The target is the protein component of ribonuclease P from Bacteroidota, part of the enzyme that trims the 5′ ends of precursor tRNAs.

Target sequence: MSFTLGKEEKLKSKKLIEQLFIQGKRVKLYPFQVIYSEIDHDGDFPIKFAVSVPKRNVKMAVKRIRIKRVIREIYRLNKHKISENIHKKYMCMFIFMGKEELDYATMEISYLKLIDKFLTKIKNDEE

The binder is an antibody Fv, which starts as: VH: EVQLVQSGAEVKKPGESLKISCKGSGYNFEDWAIGWVRQMPGKGLEWMGIIGLRSLVTRYSPSFQGQVTISADKSITTAYLQWSSLKASDTAMYYCARIDFLRLDYYWGQGTLVTVSS VL: DIVMTQTPLSSPVTLGQPASISCRSSQSLQDDPDDSFLSWLQQRPGQPPRLLIYDMSNLESGVPDRFSGSGAGTDFTLKISRVEAEDVGVYYCMQLHEIPYTFGGGTKVEIK

Predicted structure:
């Protein structure tokens, strides 16, 4: 089982990110939100994802960078749980909505709860 | 200096077509979305829809889906609101607004008054 | 669609006195106790709307500090601590929690 993040698993297109914000569905569980949309792509992976930490919430760039790294790490270590529970391909934006940096353990618990809620929503959408 | 300049007032008859414009300047046009808002005479504000300027993807309020078309031409930094067949009930002031999806910043155009009467 | 209900419809106020405007949403706009995707707009007579307050309580640049916003869940309030002549106009709440974005019906503030 691979825990790496390939280049094609990352959502970098500003055009697709804009499309995601306009047409995507949202799942919220403080301090996180995910925006997602079904996308047709030829890759083997189920999700292209990006991470956002809004500047108005976390003003110091160094803190925003650390929060993004933690979210990517938690995603990387848990991506098999996500792929086993979806049957279509998606693009996703994970957003940290908190005002302060949290420790890894708190981030992990909260993020995994969001992922469970997200997978429930996906299951309903696919049925 | 950020500006949104809308086309001038219009006087039309029912059944005519119309396309009004919103030209942005003083910023990178593709970095923002443009939303359209209707204000009927003596009434409040109604959100009509939005266009992303990188993707040209649109989304409409259900009340306006199929009633108007929102489009843009990036080469001239202009968004449009268009009717194929105007009704008297389309008489209103129409505003465009620049929108940042994460910050929800609004810079508003000056408005375009559309009057539709026999 | 999230319905936004504003009260009062009209708020005549003596110059220098406070004004308070309420906005209620049909669903919670709040995913965090301290944060909601709610804005307040001001429309002066004959002018386009302008942003006063974003994220429920944050003043937009150039907005006087006599304006303040607060709220929780479905109930939100805009306050003007001391109304000035330039504050005459119609005030709208706007939810940006989900598309389609929706506005309250407006509250007219006027000097009596």
């Amino acid at each position: 089982m691979s825990f790496t993040l390939g280049k094609e698993e990352k959502l970098k297109s500003k055009k697709l990110i804009e499309q995601l914000f306009i047409q995507g569905k949202r799942v919220k569980l403080y301090p996180f939100q995910v925006i997602y949309s079904e996308i047709d792509h030829d890759g083997d992976f189920p999700i292209k994802f990006a991470v956002s930490v809004p500047k108005r919430n976390v003003k110091m760039a160094v803190k925003r960078i650390r929060i993004k790294r933690v979210i990517r790490e938690i995603y990387r270590l848990n991506k098999h749980k996500i792929s086993e529970n979806i049957h279509k391909k998606y693009m996703c934006m994970f957003i940290f909505m908190g005002k302060e940096e949290l420790d890894y353990a708190t981030m992990e618990i909260s993020y995994l709860k969001l992922i469970d809620k997200f997978l429930t929503k996906i299951k309903n959408d696919e049925e | 200096e950020v500006q949104l300049v809308q086309s001038g007032a219009e006087v039309k008859k029912p059944g005519e077509s119309l396309k009004i414009s919103c030209k942005g300047s003083g910023y990178n046009f593709e970095d923002w979305a443009i939303g359209w808002v209707r204000q009927m005479p003596g009434k409040g504000l109604e959100w009509m829809g939005i266009i992303g300027l990188r993707s040209l993807v649109t989304r409409y309020s259900p009340s306006f889906q199929g009633q108007v078309t929102i489009s843009a031409d990036k080469s001239i930094t202009t968004a449009y609101l268009q009717w194929s067949s105007l009704k008297a009930s389309d008489t209103a002031m129409y505003y465009c607004a620049r929108i940042d999806f994460l910050r929800l910043d609004y810079y508003w155009g000056q408005g375009t008054l559309v009057t539709v009467s026999s | 669609d999230i319905v936004m209900t504003q009260t009062p419809l009209s708020s005549p106020v003596t110059l220098g006195q406070p004004a308070s405007i309420s906005c209620r949403s049909s669903q919670s706009l709040q995913d965090d106790p301290d944060d909601s995707f709610l804005s307040w707009l001001q429309q002066r007579p004959g002018q386009p709307p302008r942003l006063l307050i974003y994220d429920m309580s944050n003043l937009e640049s150039g907005v006087p500090d006599r304006f303040s916003g607060s709220g929780a869940g479905t109930d939100f309030t805009l306050k003007i601590s001391r109304v000035e002549a330039e504050d005459v106009g119609v005030y709208y709440c706007m939810q940006l929690h989900e598309i389609p974005y929706t506005f309250g019906g407006g509250t007219k503030v006027e000097i009596k």

The target site spans a helix bearing K14, K15, E18, F21 and I22, strand residues such as L29, S52 and I95, and loops carrying Y30, R56, M97 and K99. It mixes nonpolar patches with many positive charges. Numbering runs sequentially along each chain rather than by an antibody scheme. Every structure and outcome here is computed, and nothing has been measured.

The first round makes light-chain D31F and D32S, replacing aspartates that rest against target K28 and Y30, respectively. The predicted gain is large, and the variant becomes the parent sequence, the best design so far. Light-chain F31 now lies against target M97, while light-chain S32 and P33 meet target Y30. Covering nonpolar surface probably costs less without carboxylates to desolvate, though the two changes cannot be credited separately.

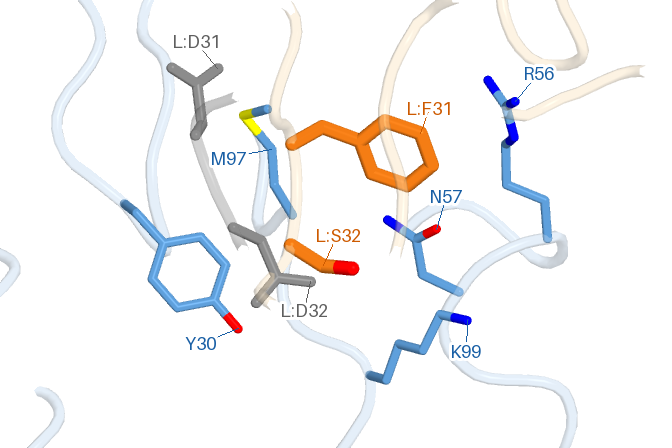
Light-chain D31F and D32S near target Y30 and M97, with the old binder laid onto the new pose, old side chains gray, new ones orange and target residues blue. These views use one predicted model apiece and draw its polar contacts as dashes; the text counts only contacts that most of the models share.

Heavy-chain F101L replaces a ring that sits on target F21 and I22. Predicted affinity rises, and the change is kept. Leucine holds both partners, heavy-chain L102 reaches target P54, and heavy-chain D105 forms a salt bridge with target R56, although heavy-chain R103 also comes near that like charge. The smaller side chain may let the loop settle closer.

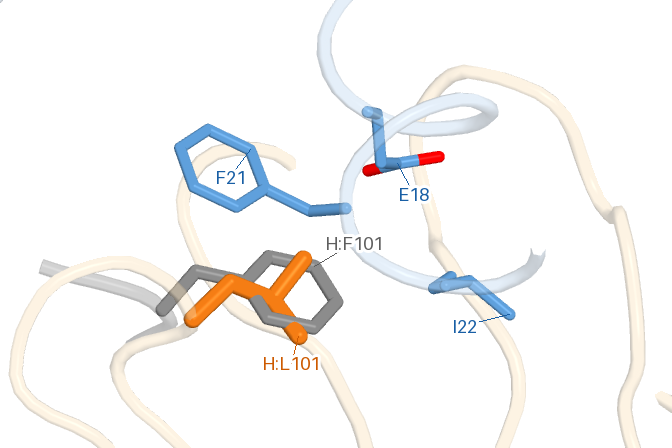
Heavy-chain F101L beside target E18, F21 and I22.

The third round combines heavy-chain L101Y and L102I with light-chain F31Y. On the target, the first leucine touches F21 and I22, the second F21, P54 and I95, and the phenylalanine Y30 and M97. The modelled interface deteriorates, so the parent sequence stands. Heavy-chain Y101 adds a hydrogen bond to target E18, but heavy-chain I102 loses target I95 and light-chain Y31 loses target Y30. Poorer nonpolar fit may outweigh the new bond, with no single change clearly responsible.

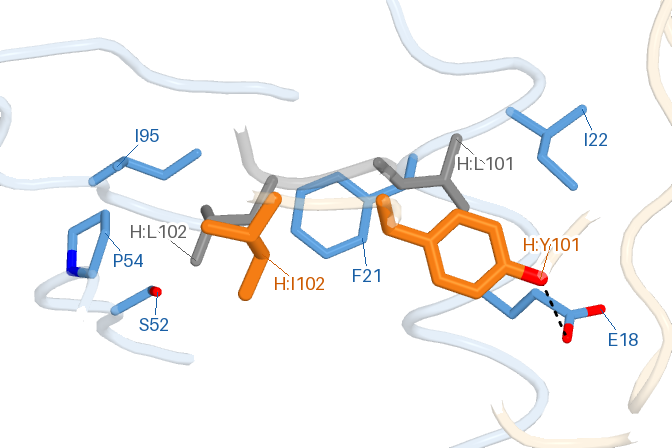
Heavy-chain L101Y and L102I among target E18, F21, I22, P54 and I95.

Heavy-chain S55A and R59T come next. The serine touches target K15 and hydrogen-bonds to target E18, while the arginine lies along target I22 and bonds to its backbone. The pair is expected to hurt and is dropped. Both backbone bonds survive, but alanine cannot make the serine's side-chain bond, and heavy-chain V57 parts from target Q23. The missing hydroxyl is a plausible cause, though it is not tested alone.

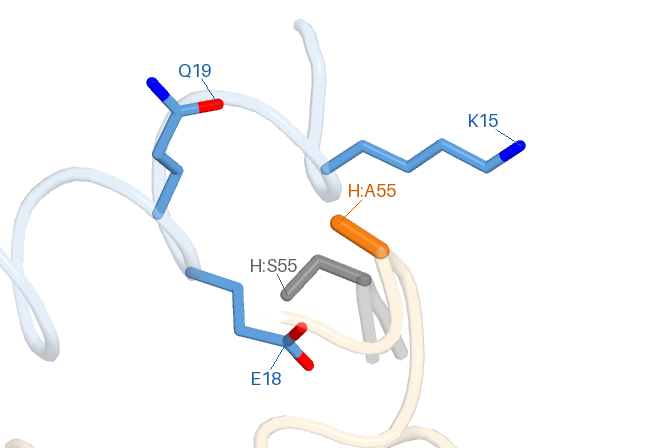
Heavy-chain S55A with target K15, E18 and Q19.

Light-chain Y54R alters a framework tyrosine that leans on target R56. Predicted affinity is about the same, and the tyrosine stays. The new arginine puts like charges together, while light-chain F31 picks up target P31 and F32, so the effects may offset each other.

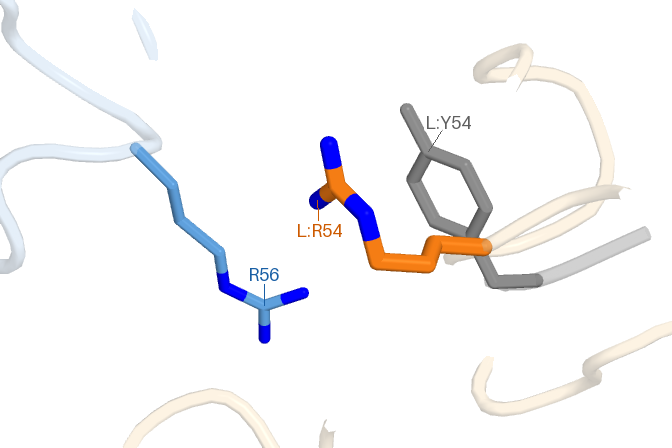
Light-chain Y54R next to target R56.

In the sixth round, heavy-chain R103E reverses the charge of a side chain lying against target R56. The change is computed to be favorable and enters the parent sequence. Glutamate fits against target P54 and K55 and hydrogen-bonds to the backbone of target K55 and R56. It probably both relieves repulsion and gives the amide groups of this basic loop an acceptor.

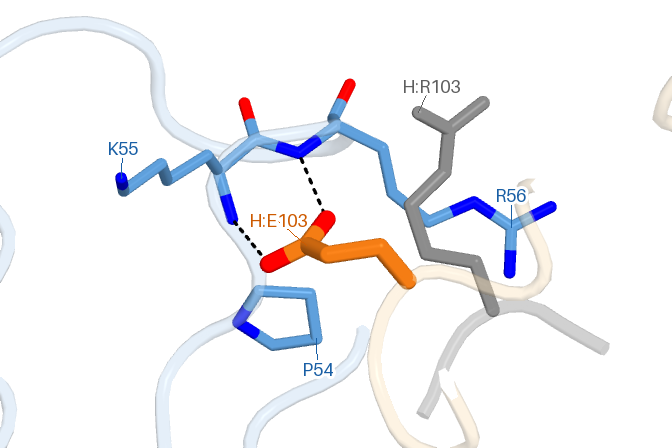
Heavy-chain R103E at target P54, K55 and R56.

Heavy-chain L102D replaces a leucine nestled among target F21, S52, P54 and I95. The result is a predicted loss, and leucine is retained. Aspartate still touches target F21 and bonds to S52, but gives up P54 and I95. A hydrogen bond seems insufficient to pay for placing a charge in such nonpolar surroundings.

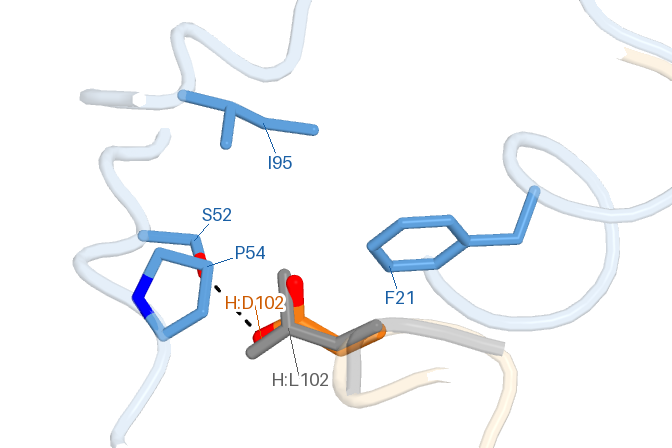
Heavy-chain L102D amid target F21, S52, P54 and I95.

The eighth round introduces heavy-chain W32Y with light-chain D35Y and I99Y. The tryptophan only grazes target E18, the aspartate forms a salt bridge with target K99, and the isoleucine skims target F21 and I22. The modelled interface improves, and all three are carried forward. Light-chain Y35 lies against target M97 and K99 and hydrogen-bonds to target N57, light-chain Y99 rests on target I22, and heavy-chain Y32 remains peripheral. Elsewhere, heavy-chain T58 gains a backbone bond to target Q23, while light-chain D55 loses a salt bridge to target R56. Broader packing by the light chain is a likely reason, but the individual contributions are unresolved.

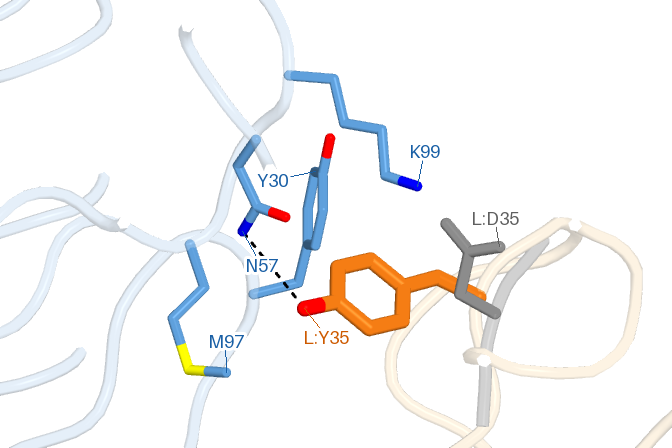
Light-chain D35Y with target Y30, N57, M97 and K99.

Heavy-chain R54Y removes an arginine that contacts target E18 and the like-charged K14. The prediction hardly moves, leaving the parent sequence as it is. Tyrosine lies against target K14 and K15, and heavy-chain D31 pairs with target K14. The backbone bond to target E18 persists and may matter more than the side chain.

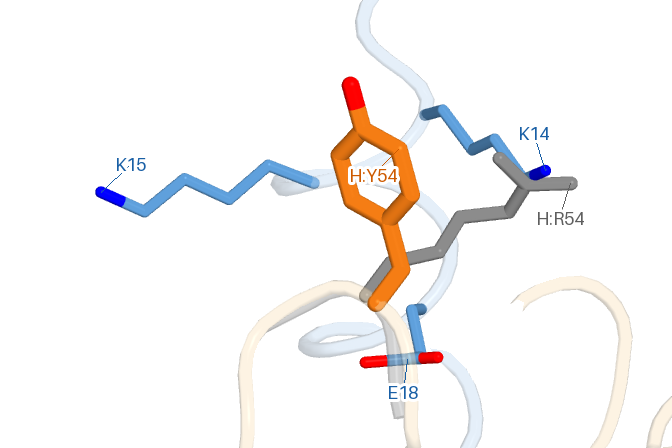
Heavy-chain R54Y near target K14, K15 and E18.

Light-chain N58V concerns a residue just within reach of target K99. It is computed to be neutral and is not adopted. Valine makes equally slight contact, which probably explains the indifference.

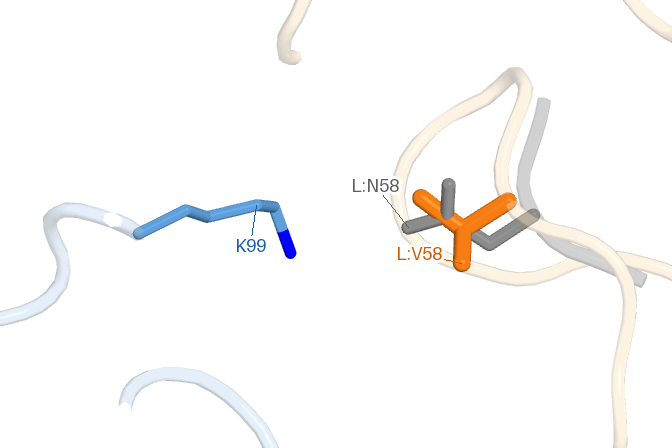
Light-chain N58V and target K99.

Light-chain F31L exchanges a ring that by now touches target L29, Y30, P31, F32 and M97. Predicted affinity holds roughly level, and phenylalanine remains. Leucine keeps target L29, Y30 and M97, suggesting that covering this part of the patch suffices and needs no aromatic ring.

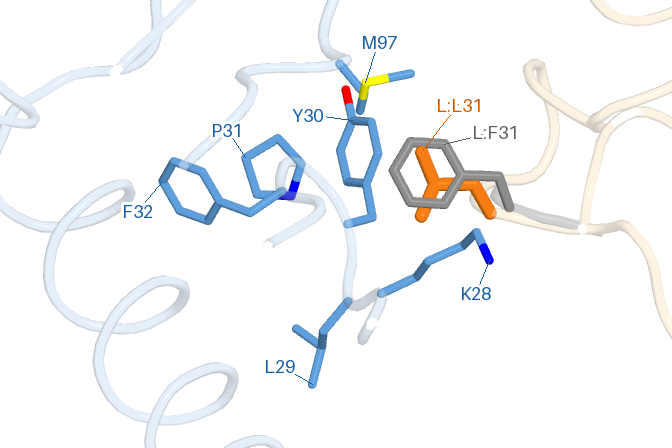
Light-chain F31L against target L29, Y30, P31, F32 and M97.

Heavy-chain V57A trims a side chain resting on target Q19, I22 and Q23. Neither gain nor loss is predicted, so valine is kept. Alanine still meets both glutamines, and the lost contact with target I22 appears dispensable.

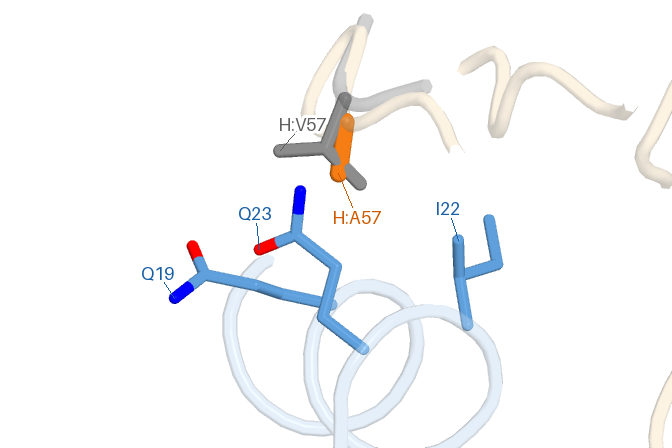
Heavy-chain V57A beside target Q19, I22 and Q23.

Heavy-chain R59M revisits the arginine that bonds to the backbone of target I22. The modelled interface fares about equally, and the parent sequence is unchanged. Methionine merely brushes target I22 and Q23, so that bond seems to contribute little. This points tentatively to heavy-chain S55A as the liability in the fourth round.

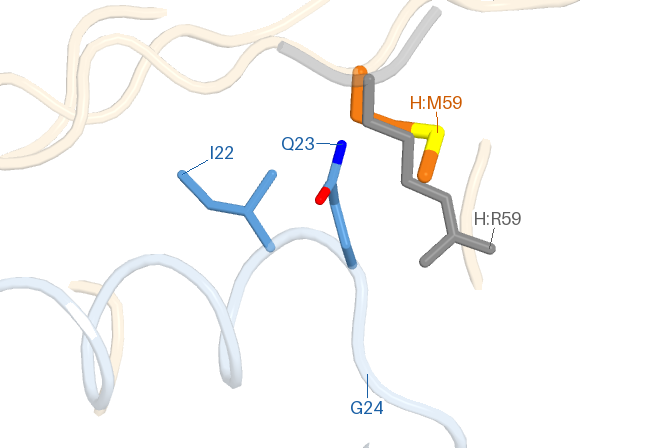
Heavy-chain R59M by target I22, Q23 and G24.

Heavy-chain E30T changes a residue in only glancing contact with target E18. It is expected to make little difference and is set aside. Threonine is just as marginal, probably too distant for its chemistry to count.

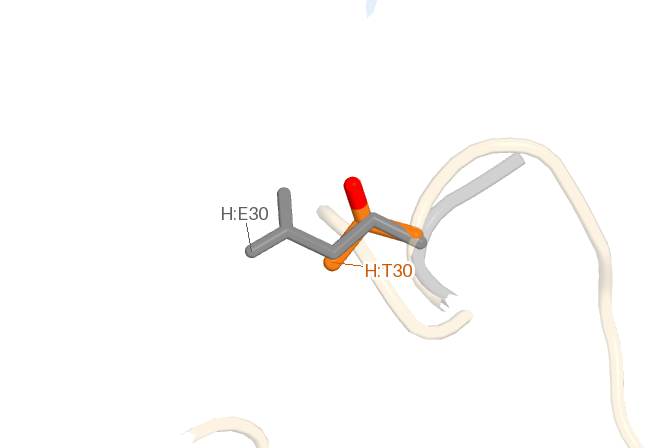
Heavy-chain E30T, with no target residue near enough to draw.

Heavy-chain I50R and T58I replace an isoleucine that scarcely reaches target I22 and a threonine with a backbone bond to target Q23. Predicted affinity is essentially unaltered, and neither is kept. The arginine finds no stable target partner, the bond to target Q23 disappears, and light-chain Y35 and Y99 let go of target N57 and I22, respectively. The contacts do not explain why these losses are tolerated.

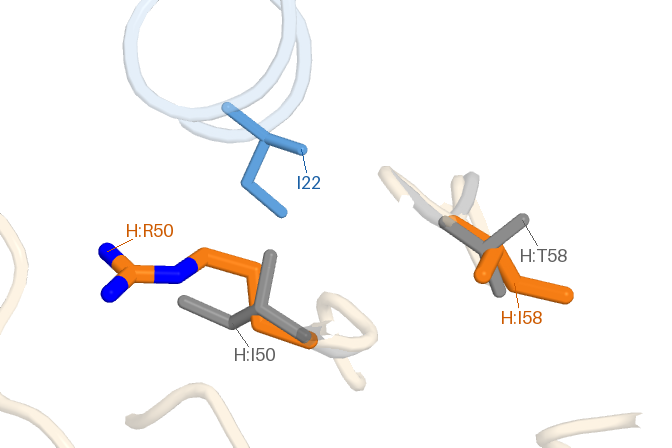
Heavy-chain I50R and T58I near target I22.

The best design overall comes from the eighth round, with a confidently modelled interface and a large predicted gain over the start. It carries heavy-chain W32Y, F101L and R103E and light-chain D31F, D32S, D35Y and I99Y.

Its sequence is: VH: EVQLVQSGAEVKKPGESLKISCKGSGYNFEDYAIGWVRQMPGKGLEWMGIIGLRSLVTRYSPSFQGQVTISADKSITTAYLQWSSLKASDTAMYYCARIDLLELDYYWGQGTLVTVSS VL: DIVMTQTPLSSPVTLGQPASISCRSSQSLQFSPDYSFLSWLQQRPGQPPRLLIYDMSNLESGVPDRFSGSGAGTDFTLKISRVEAEDVGVYYCMQLHEYPYTFGGGTKVEIK

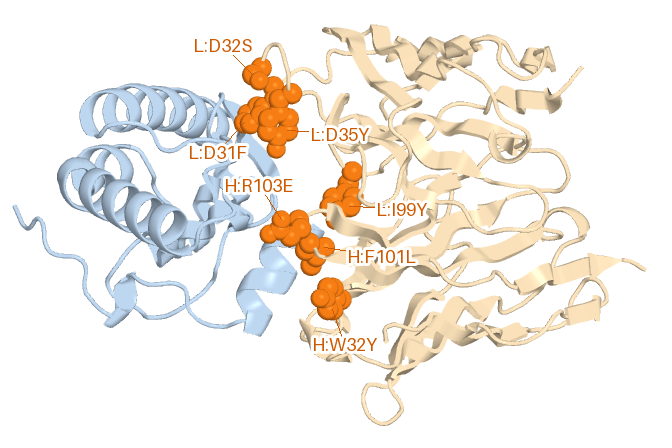
The whole final complex, with the target pale blue, the binder pale orange and side chains that differ from the start as orange spheres.

The predictions favor a binder that covers this target's nonpolar patches and places polar groups precisely around them. Leucines at heavy-chain 101 and 102 suit the surface formed by target F21, I22, P54 and I95. Around target Y30 and M97, phenylalanine or leucine serves at light-chain 31, in the company of light-chain S32 and Y35. Heavy-chain E103 and D105 complement the loop bearing target R56, and heavy-chain 53 to 55 hold target E18 through backbone bonds and a serine hydroxyl that is probably worth keeping. The side chains at heavy-chain 30, 54 and 57 and light-chain 58 appear more permissive. The models argue against a positive charge at heavy-chain 103, a carboxylate at heavy-chain 102 and probably a bulky ring at heavy-chain 101. Even on so basic a target, an acidic side chain is expected to help where it meets suitable donors and to hurt one residue away, where it displaces nonpolar packing.